# Side-chain changes in a minibinder against a YdhG-like domain-containing protein

The target was a YdhG-like domain-containing protein from Erysipelotrichales.

Target sequence: MWQCPKCKRVFKRKNQSHYCGEKPTTIDEYIARQEKEIQPLLIELKDIINKAIPEAKATIAWGMPTWKNNDNIIHFAVNKNDISLYPGKEAVLFFHDHLSDYKVHNGVIKILFTQPLSEKLITKIAKWCYLQDINQE

Starting minibinder sequence: GDVYVEFDEEELAFLSLELIEIMFEEIDRGSDWESDPELAEAYDELAEAFMKLEPEPVMNRAVNRLMRALRRFRSQ

Folding the sequences together gives this model.
């Protein structure tokens, strides 16, 4: 047994990997735990995706903001210096010609904290992902 | 040596994100890890499983595989 000296949570293994503190259960809780300087950017991203796919369920899955319907549609995660957007490999391939300003690898798009969000592009990506999800019947 | 570890769900979420991030950092360092078939396949397995939010056993195998492949790659 090991107690994290910062959050006081107890774990089976010494230095066990964990999110320090309580796990967020909503996207707003997730955003609120991030550095204050980047919270407006994350709120903007959440609002863009919510507006693009209002019928999808916005939740937390595997510790990430996640939009779901039949399957998982799109996620994002906050890293030290950027946001990873996870629209999936097919979406990245389909939008390839519009992604030249971003680092991209195998279904993951990196958005630097210093880059403005492209509402137009993110909306198209989210809607495209949602259309694939509803057409898998 | 190389030890297979059964991670819990929170550990898997944390480690998956960190491993994916490490692979991007390797590219920034000028690494050619994509040319290593074992490492490239291990990364693809984890990235795809993470996107699909695969069940814990699938995620455990993918995380362990990438950790092992990365350790081998860095030891060369």
């Amino acid at each position: 047994m090991w107690q994290c000296p910062k959050c006081k949570r107890v774990f089976k293994r010494k230095n066990q990997s964990h999110y320090c503190g309580e796990k967020p259960t909503t996207i707003d809780e997730y955003i609120a735990r991030q550095e204050k300087e980047i919270q407006p950017l994350l709120i903007e991203l959440k609002d863009i995706i919510n507006k693009a796919i209002p019928e999808a369920k916005a939740t937390i899955a595997w510790g990430m903001p996640t939009w779901k319907n039949n399957d998982n549609i799109i996620h994002f995660a906050v890293n030290k210096n950027d946001i990873s957007l996870y629209p999936g490999k097919e979406a990245v391939l389909f939008f390839h010609d519009h992604l030249s300003d971003y680092k991209v690898h195998n279904g993951v798009i990196k958005i630097l904290f210093t880059q403005p969000l492209s509402e137009k592009l993110i909306t198209k990506i989210a809607k495209w992902c949602y259309l694939q999800d509803i057409n898998q019947e | 040596g190389d030890v297979y570890v059964e991670f819990d769900e929170e550990e898997l979420a944390f480690l998956s994100l960190e491993l994916i991030e490490i692979m991007f950092e390797e590219i920034d360092r000028g690494s050619d890890w994509e040319s290593d078939p074992e490492l490239a396949e291990a990364y693809d397995e984890l990235a795809e499983a993470f996107m699909k939010l695969e069940p814990e056993p699938v995620m455990n195998r993918a995380v362990n595989r990438l950790m092992r492949a990365l350790r081998r790659f860095r030891s060369q």

All structures and binding effects described here were predicted by a model, and experiments might show something different.

## Helix 2 and the two ends of helix 1

Step 1 made the change Tyr43Trp in binder helix 2, where the tyrosine had rested against target loop residues His105 and Asn106. Predicted affinity was higher, and this variant became the parent sequence, the best design so far and the basis for the next comparison. The tryptophan only grazed target Asn106. Elsewhere, binder Phe50 gained a backbone hydrogen bond to target His75, while binder Glu34 lost its hold on target His105. The larger ring may have adjusted how the helix sat, but its own contacts did not explain the gain.

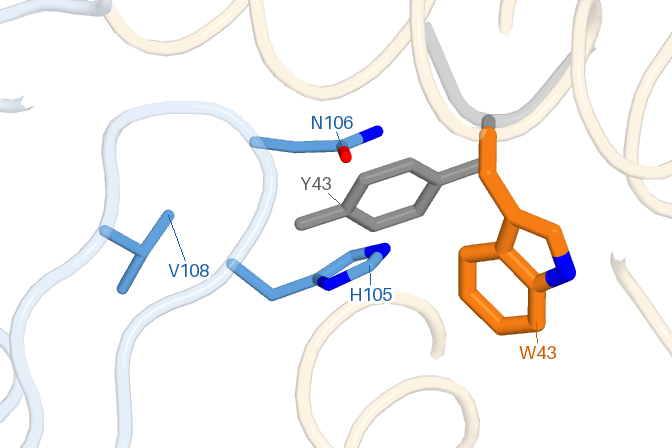
Tyr43Trp beside target His105, Asn106 and Val108, with the old side chain gray, the new one orange and target residues blue. Only one of the repeated predictions is pictured each time, with dashes for its possible hydrogen bonds; the text goes by what most predictions agree on, which may be fewer bonds.

Step 2 combined Glu10His+Phe24Tyr in helix 1. Glu10 had formed salt bridges with target Arg9 and Lys23 and a hydrogen bond to the backbone of target Tyr19. Phe24 had lain against target Lys103, Val104, His105, Val108 and Lys110. The pair gave much lower predicted affinity and was set aside. His10 made only glancing contacts, and Tyr24 no longer reached target Lys103 or Val104. A mostly neutral histidine is a poor substitute for a carboxylate among basic residues, and the added hydroxyl may have fitted badly at position 24.

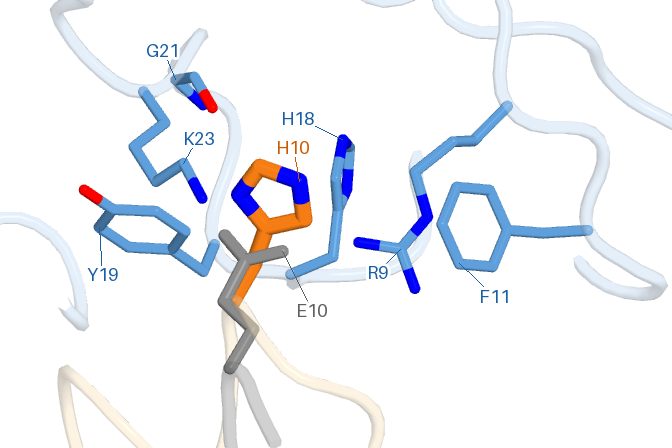
Glu10His among target residues including Arg9, His18, Tyr19 and Lys23.

In step 3, Glu11Ser+Phe50Gln replaced a helix 1 glutamate that paired with target Arg13 and a helix 2 ring that leaned on target Met64 and Tyr86. Predicted affinity was lower, so the parent sequence was kept. Ser11 touched target His18 but could not form the salt bridge. Gln50 retained the neighbours of the phenylalanine and its backbone hydrogen bond. The cost could have come from the missing charge pair, from placing a polar amide against a largely nonpolar surface, or from both.

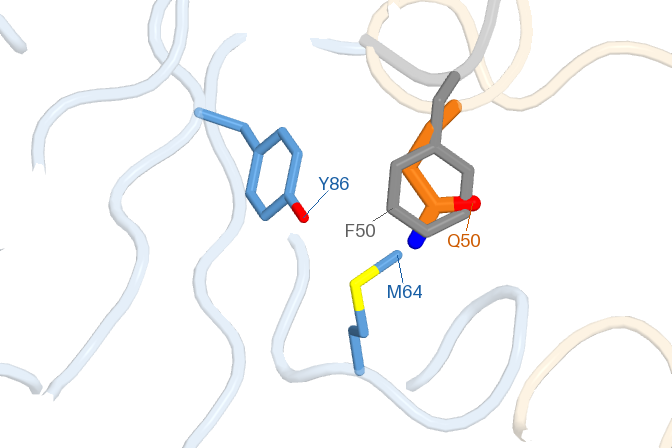
Phe50Gln next to target Met64 and Tyr86.

Step 4 introduced Pro37Lys in helix 2, at a position with no lasting contact with the target. Predicted affinity was essentially unchanged, and the change was not carried forward. The lysine found no partner either. Although proline and lysine differ greatly in charge and backbone freedom, the site probably lay too far from the interface for this to matter.

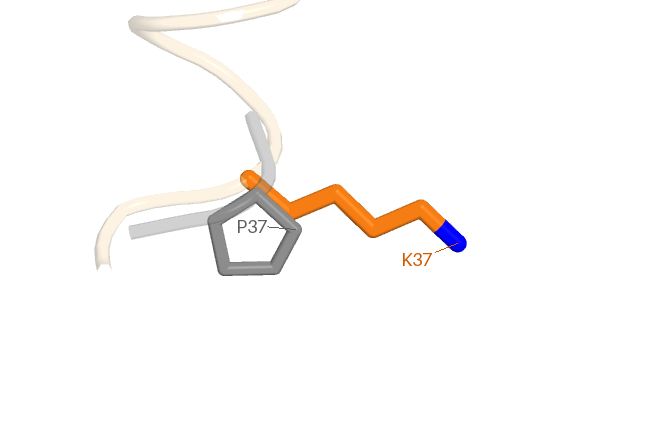
Pro37Lys, with no target residue near enough to be drawn.

Step 5 tested Leu12Ile+Glu21Arg in helix 1. Leu12 had touched target Trp62, while Glu21 had hydrogen-bonded to target Asn79 and paired with target Lys110, close to the target's acidic Asp82. This variant was dropped for its lower predicted affinity. Ile12 still met the tryptophan, but Arg21 made no stable contact, even with that nearby aspartate. Reversing the charge beside target Lys110 was the likelier cause, although it was not tested alone.

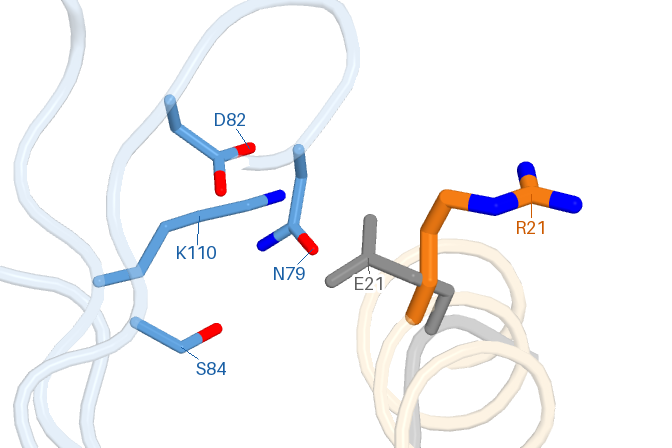
Glu21Arg near target Asn79, Asp82, Ser84 and Lys110.

Step 6 made the single change Asp28Trp toward the end of helix 1, where the aspartate had formed a salt bridge with target Lys103. Predicted affinity was far lower, and the aspartate stayed. The variant could not be placed reliably on the target, so its contacts were unknown. Loss of the charge pair, the bulk of the indole ring, or both may have been responsible.

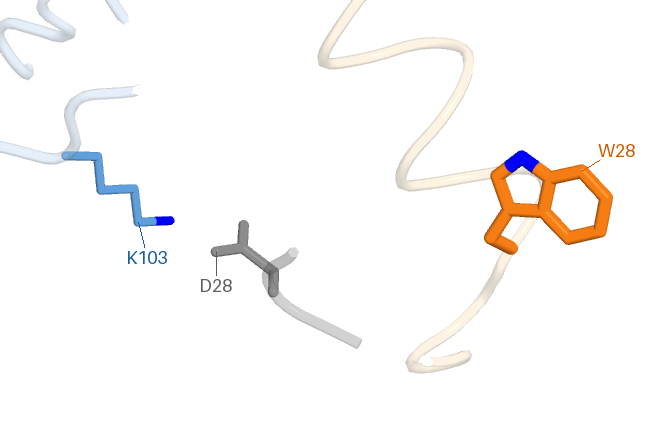
Asp28Trp near target Lys103, with the variant overlaid on the pose of the parent sequence.

## Around target Tyr19, Trp62 and Met64

Step 7 enlarged two alanines through Ala13Lys+Ala47Leu. Ala13 in helix 1 had touched target Trp62, and Ala47 in helix 2 had touched target Asn106. Predicted affinity came out lower, and neither change was kept. Lys13 extended to target Tyr19 and Gly63, and Leu47 to target Val108, but binder Phe24 and Met51 each lost some former neighbours. Partial burial of the lysine's charge or crowding by the leucine may have outweighed the added contacts.

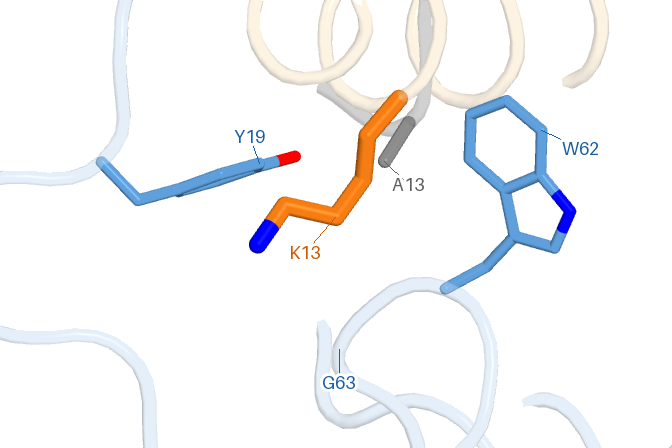
Ala13Lys beside target Tyr19, Trp62 and Gly63.

Step 8, Ala13Leu+Glu48Arg, changed the same alanine beside target Trp62, along with a helix 2 glutamate that only brushed target Lys89. Predicted affinity was much higher, and both changes entered the parent sequence. Leu13 settled against target Tyr19, Gly63 and Met64, whereas Arg48 had no consistent partner. Binder Trp43 also gained a hydrogen bond to target His105. The leucine plausibly filled a nonpolar space without bringing a charge into it, though a contribution from the arginine could not be excluded.

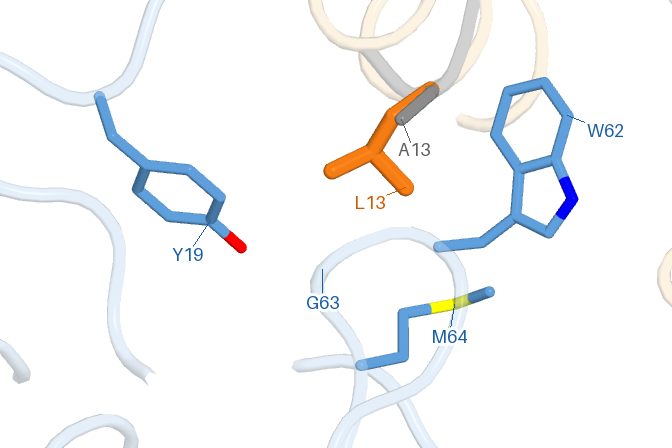
Ala13Leu beside target Tyr19, Trp62, Gly63 and Met64.

Step 9 altered two binder loops with Phe7Tyr+Leu53Phe. Phe7 had made marginal contact with target Arg13, and Leu53 had sat among target Trp62, Asn72 and His75. The result was lower predicted affinity, leaving the parent sequence as it was. Tyr7 lay against target Lys12 and Arg13, and Phe53 added target Ala61, Met64 and Thr66 to its neighbours. However, binder Glu6 and Asp8 lost their hydrogen bonds to target Arg13 and Gln16, respectively. The larger rings may have gained surface at the expense of this polar attachment.

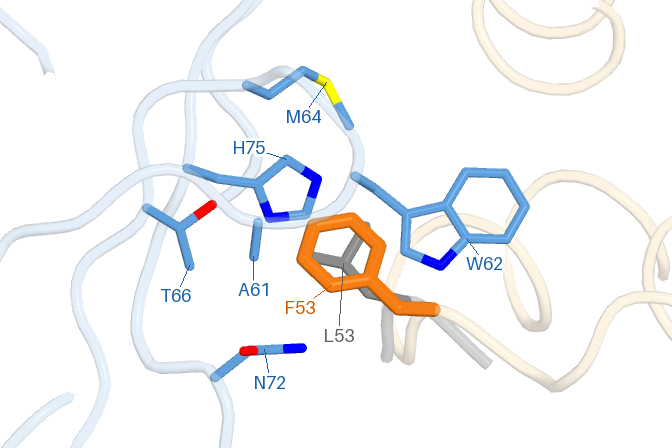
Leu53Phe among target Ala61, Trp62, Met64, Thr66, Asn72 and His75.

In step 10, Phe14Met+Phe50Asp exchanged an aromatic residue in each of the first two helices. Phe14 had covered target Ser17, His18 and Tyr19, and Phe50 had met target Met64 and Tyr86. With far lower predicted affinity, the variant was discarded. Met14 no longer reached target Tyr19, and Asp50 lost both target Met64 and the backbone hydrogen bond to target His75. Burying a carboxylate is generally costly, and the flexible methionine may also have been a poor replacement for a flat ring.

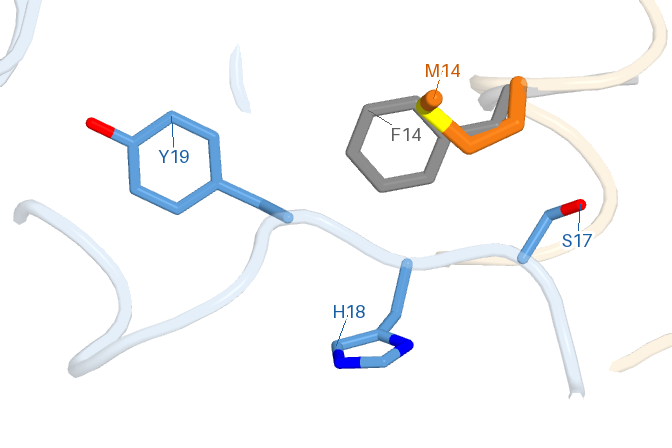
Phe14Met alongside target Ser17, His18 and Tyr19.

Step 11 applied Leu13Tyr+Met51Gln. Leu13 had contacted target Tyr19, Gly63 and Met64, while Met51 in helix 2 had contacted target Tyr86, Gly88 and Gly107. Predicted affinity was lower than for the parent sequence, which was retained. Tyr13 kept the leucine's partners and added target Trp62, but Gln51 kept only target Gly88. As in step 9, the hydrogen bonds from binder Glu6 and Asp8 disappeared, suggesting that extra bulk near the tryptophan shifted the neighbouring binder loop. The glutamine's share in the outcome remained uncertain.

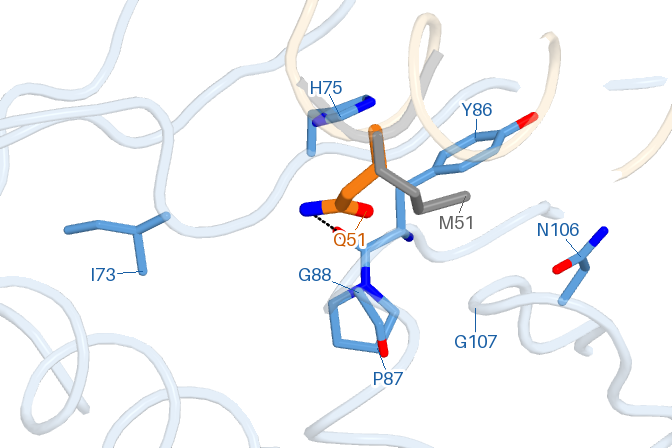
Met51Gln among target residues including His75, Tyr86, Gly88 and Gly107.

## The basic patches and the strand surface

Step 12 replaced acids at opposite ends of helix 1 through Glu10Leu+Asp28Tyr. Glu10 had paired with target Arg9 and hydrogen-bonded to the backbone of target Tyr19, and Asp28 had paired with target Lys103. Predicted affinity was much lower, so both acids remained. No dependable binding arrangement emerged for the variant. Together with steps 2 and 6, this suggested that negative charge at these sites helped to align the helix on the target.

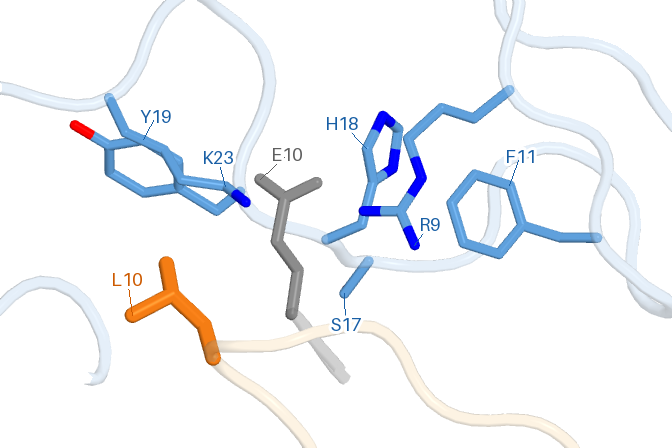
Glu10Leu among target residues including Arg9, His18, Tyr19 and Lys23.

Step 13 examined Phe50Leu+Glu54Tyr. Phe50 had rested on target Met64 and Tyr86, and Glu54, in the loop after helix 2, had made a backbone hydrogen bond to target Trp62. Far lower predicted affinity ruled the pair out, and the modelled complex was too uncertain for contacts to be read. Glutamine, aspartate and leucine at position 50 had all appeared in lower-ranked variants. That pattern was consistent with a need for an aromatic ring, although each had come with a second change.

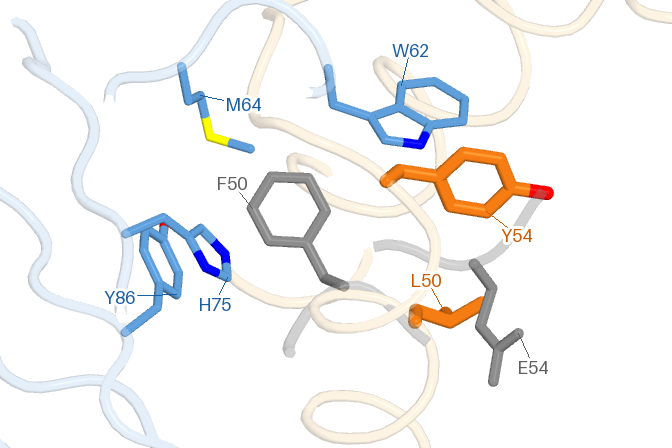
Phe50Leu+Glu54Tyr overlaid on the pose of the parent sequence, near target Trp62, Met64, His75 and Tyr86.

Step 14 placed Leu17His in the middle of helix 1, where the leucine had touched Ala77 on a target strand. Predicted affinity was lower, and the leucine was retained. His17 left the alanine and instead lay against target Tyr19, forming a hydrogen bond to it, while binder Leu13 lost contact with target Gly63. The new bond apparently did not repay the loss of nonpolar packing and the cost of removing water from a polar ring.

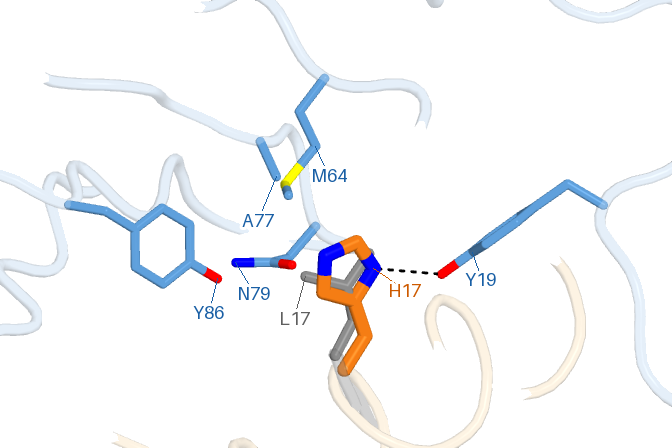
Leu17His among target Tyr19, Met64, Ala77, Asn79 and Tyr86.

Step 15 changed adjacent helix 1 residues with Ile20Phe+Glu21Asp. Ile20 had leaned on target Tyr86, and Glu21 had paired with target Lys110 near target Asp82. The combination had lower predicted affinity and was not adopted. Phe20 additionally reached target Val108, and Asp21 preserved the salt bridge, so the contacts offered no clear explanation. A crowded ring or the weaker helix-forming tendency of aspartate might have contributed.

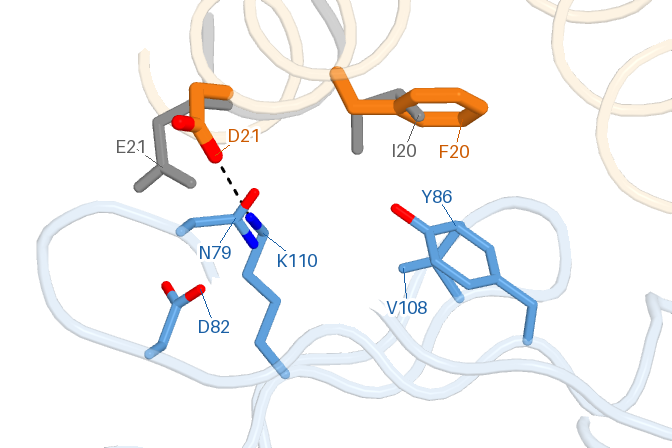
Ile20Phe+Glu21Asp near target Asn79, Asp82, Tyr86, Val108 and Lys110.

## The target's Trp62 loop and the face of binder helix 2

In step 16, Leu13Ile+Glu54Ala replaced the leucine beside target Tyr19, Gly63 and Met64 and the loop glutamate with a backbone hydrogen bond to target Trp62. Predicted affinity proved lower, and the parent sequence stood. Ala54 preserved the backbone bond, whereas Ile13 touched only target Trp62. Isoleucine has the same volume as leucine but branches closer to the backbone, so the lost contacts pointed to side-chain shape as the probable cause.

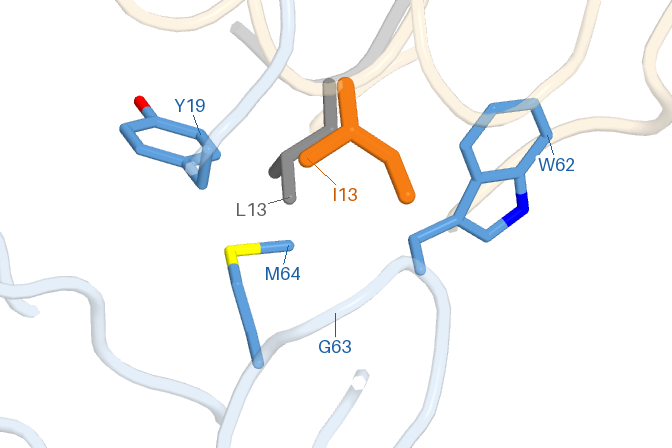
Leu13Ile beside target Tyr19, Trp62, Gly63 and Met64.

Step 17, Leu13Gly+Asp44Ser, removed that leucine side chain from the same target patch and shortened a helix 2 aspartate that had skimmed target Lys89 and Asn106. Predicted affinity was lower, so neither change was carried forward. Gly13 scarcely reached target Trp62, and Ser44 only brushed target Asn106. Binder Glu54 and Glu56 also lost contact with the tryptophan. Glycine probably left a gap and may have loosened helix 1, though the serine's effect was not separated.

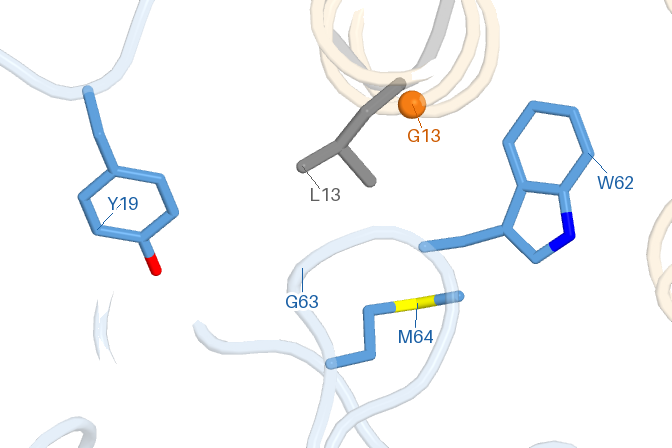
Leu13Gly beside target Tyr19, Trp62, Gly63 and Met64.

Step 18 combined Met51Gly+Arg68Asn. Met51 had lain against target Tyr86, Gly88 and Gly107, while Arg68 in helix 3 had no persistent target contact. Predicted affinity was higher, and the variant became the parent sequence. Gly51 made only faint contact with target His75, and Asn68 had no regular partner, so new contacts did not account for the gain. Glycine might have eased crowding or backbone strain near the end of helix 2, but neither change could be credited alone.

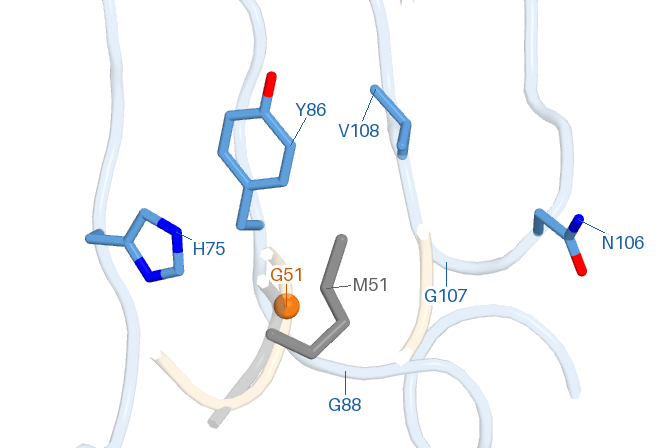
Met51Gly among target residues including His75, Tyr86, Gly88 and Gly107.

## The interface as a whole

The highest-ranked variant in the series carried Ala13Leu+Tyr43Trp+Glu48Arg+Met51Gly+Arg68Asn. Its predicted affinity was much higher than that of the starting design, and its interface was modelled with confidence.

Final sequence: GDVYVEFDEEELLFLSLELIEIMFEEIDRGSDWESDPELAEAWDELARAFGKLEPEPVMNRAVNRLMNALRRFRSQ

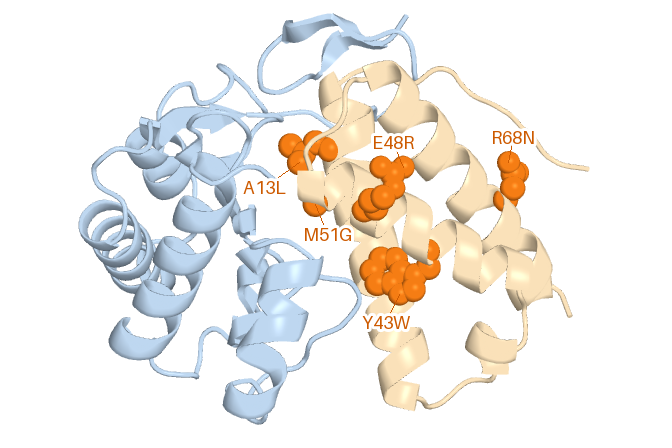
The final complex, with the target pale blue, the binder pale orange and side chains that differ from the start shown as orange spheres.

The predictions favored a nonpolar centre with closely matched shapes. Binder Leu13 and Phe14 covered the region around target Tyr19, Leu17 met target Ala77, Ile20 and Phe50 shared target Tyr86, and Leu53 lay by target Trp62. Variants with leucine at position 13 ranked above those with smaller, charged, aromatic or differently branched residues, although those comparisons all involved a second change. Binder Phe24 and Trp43 supplied aromatic surfaces to the target loop around His105, where tryptophan was preferred to tyrosine at position 43. Position 51 did not need a large side chain.

Around this centre, the predictions favored acids along helix 1, with binder Glu10, Glu11, Glu21 and Asp28 facing target Arg9, Arg13, Lys110 and Lys103, respectively. They argued against removing or reversing those charges, placing polar groups at binder positions 17 and 50, or enlarging a side chain merely to touch more of the target.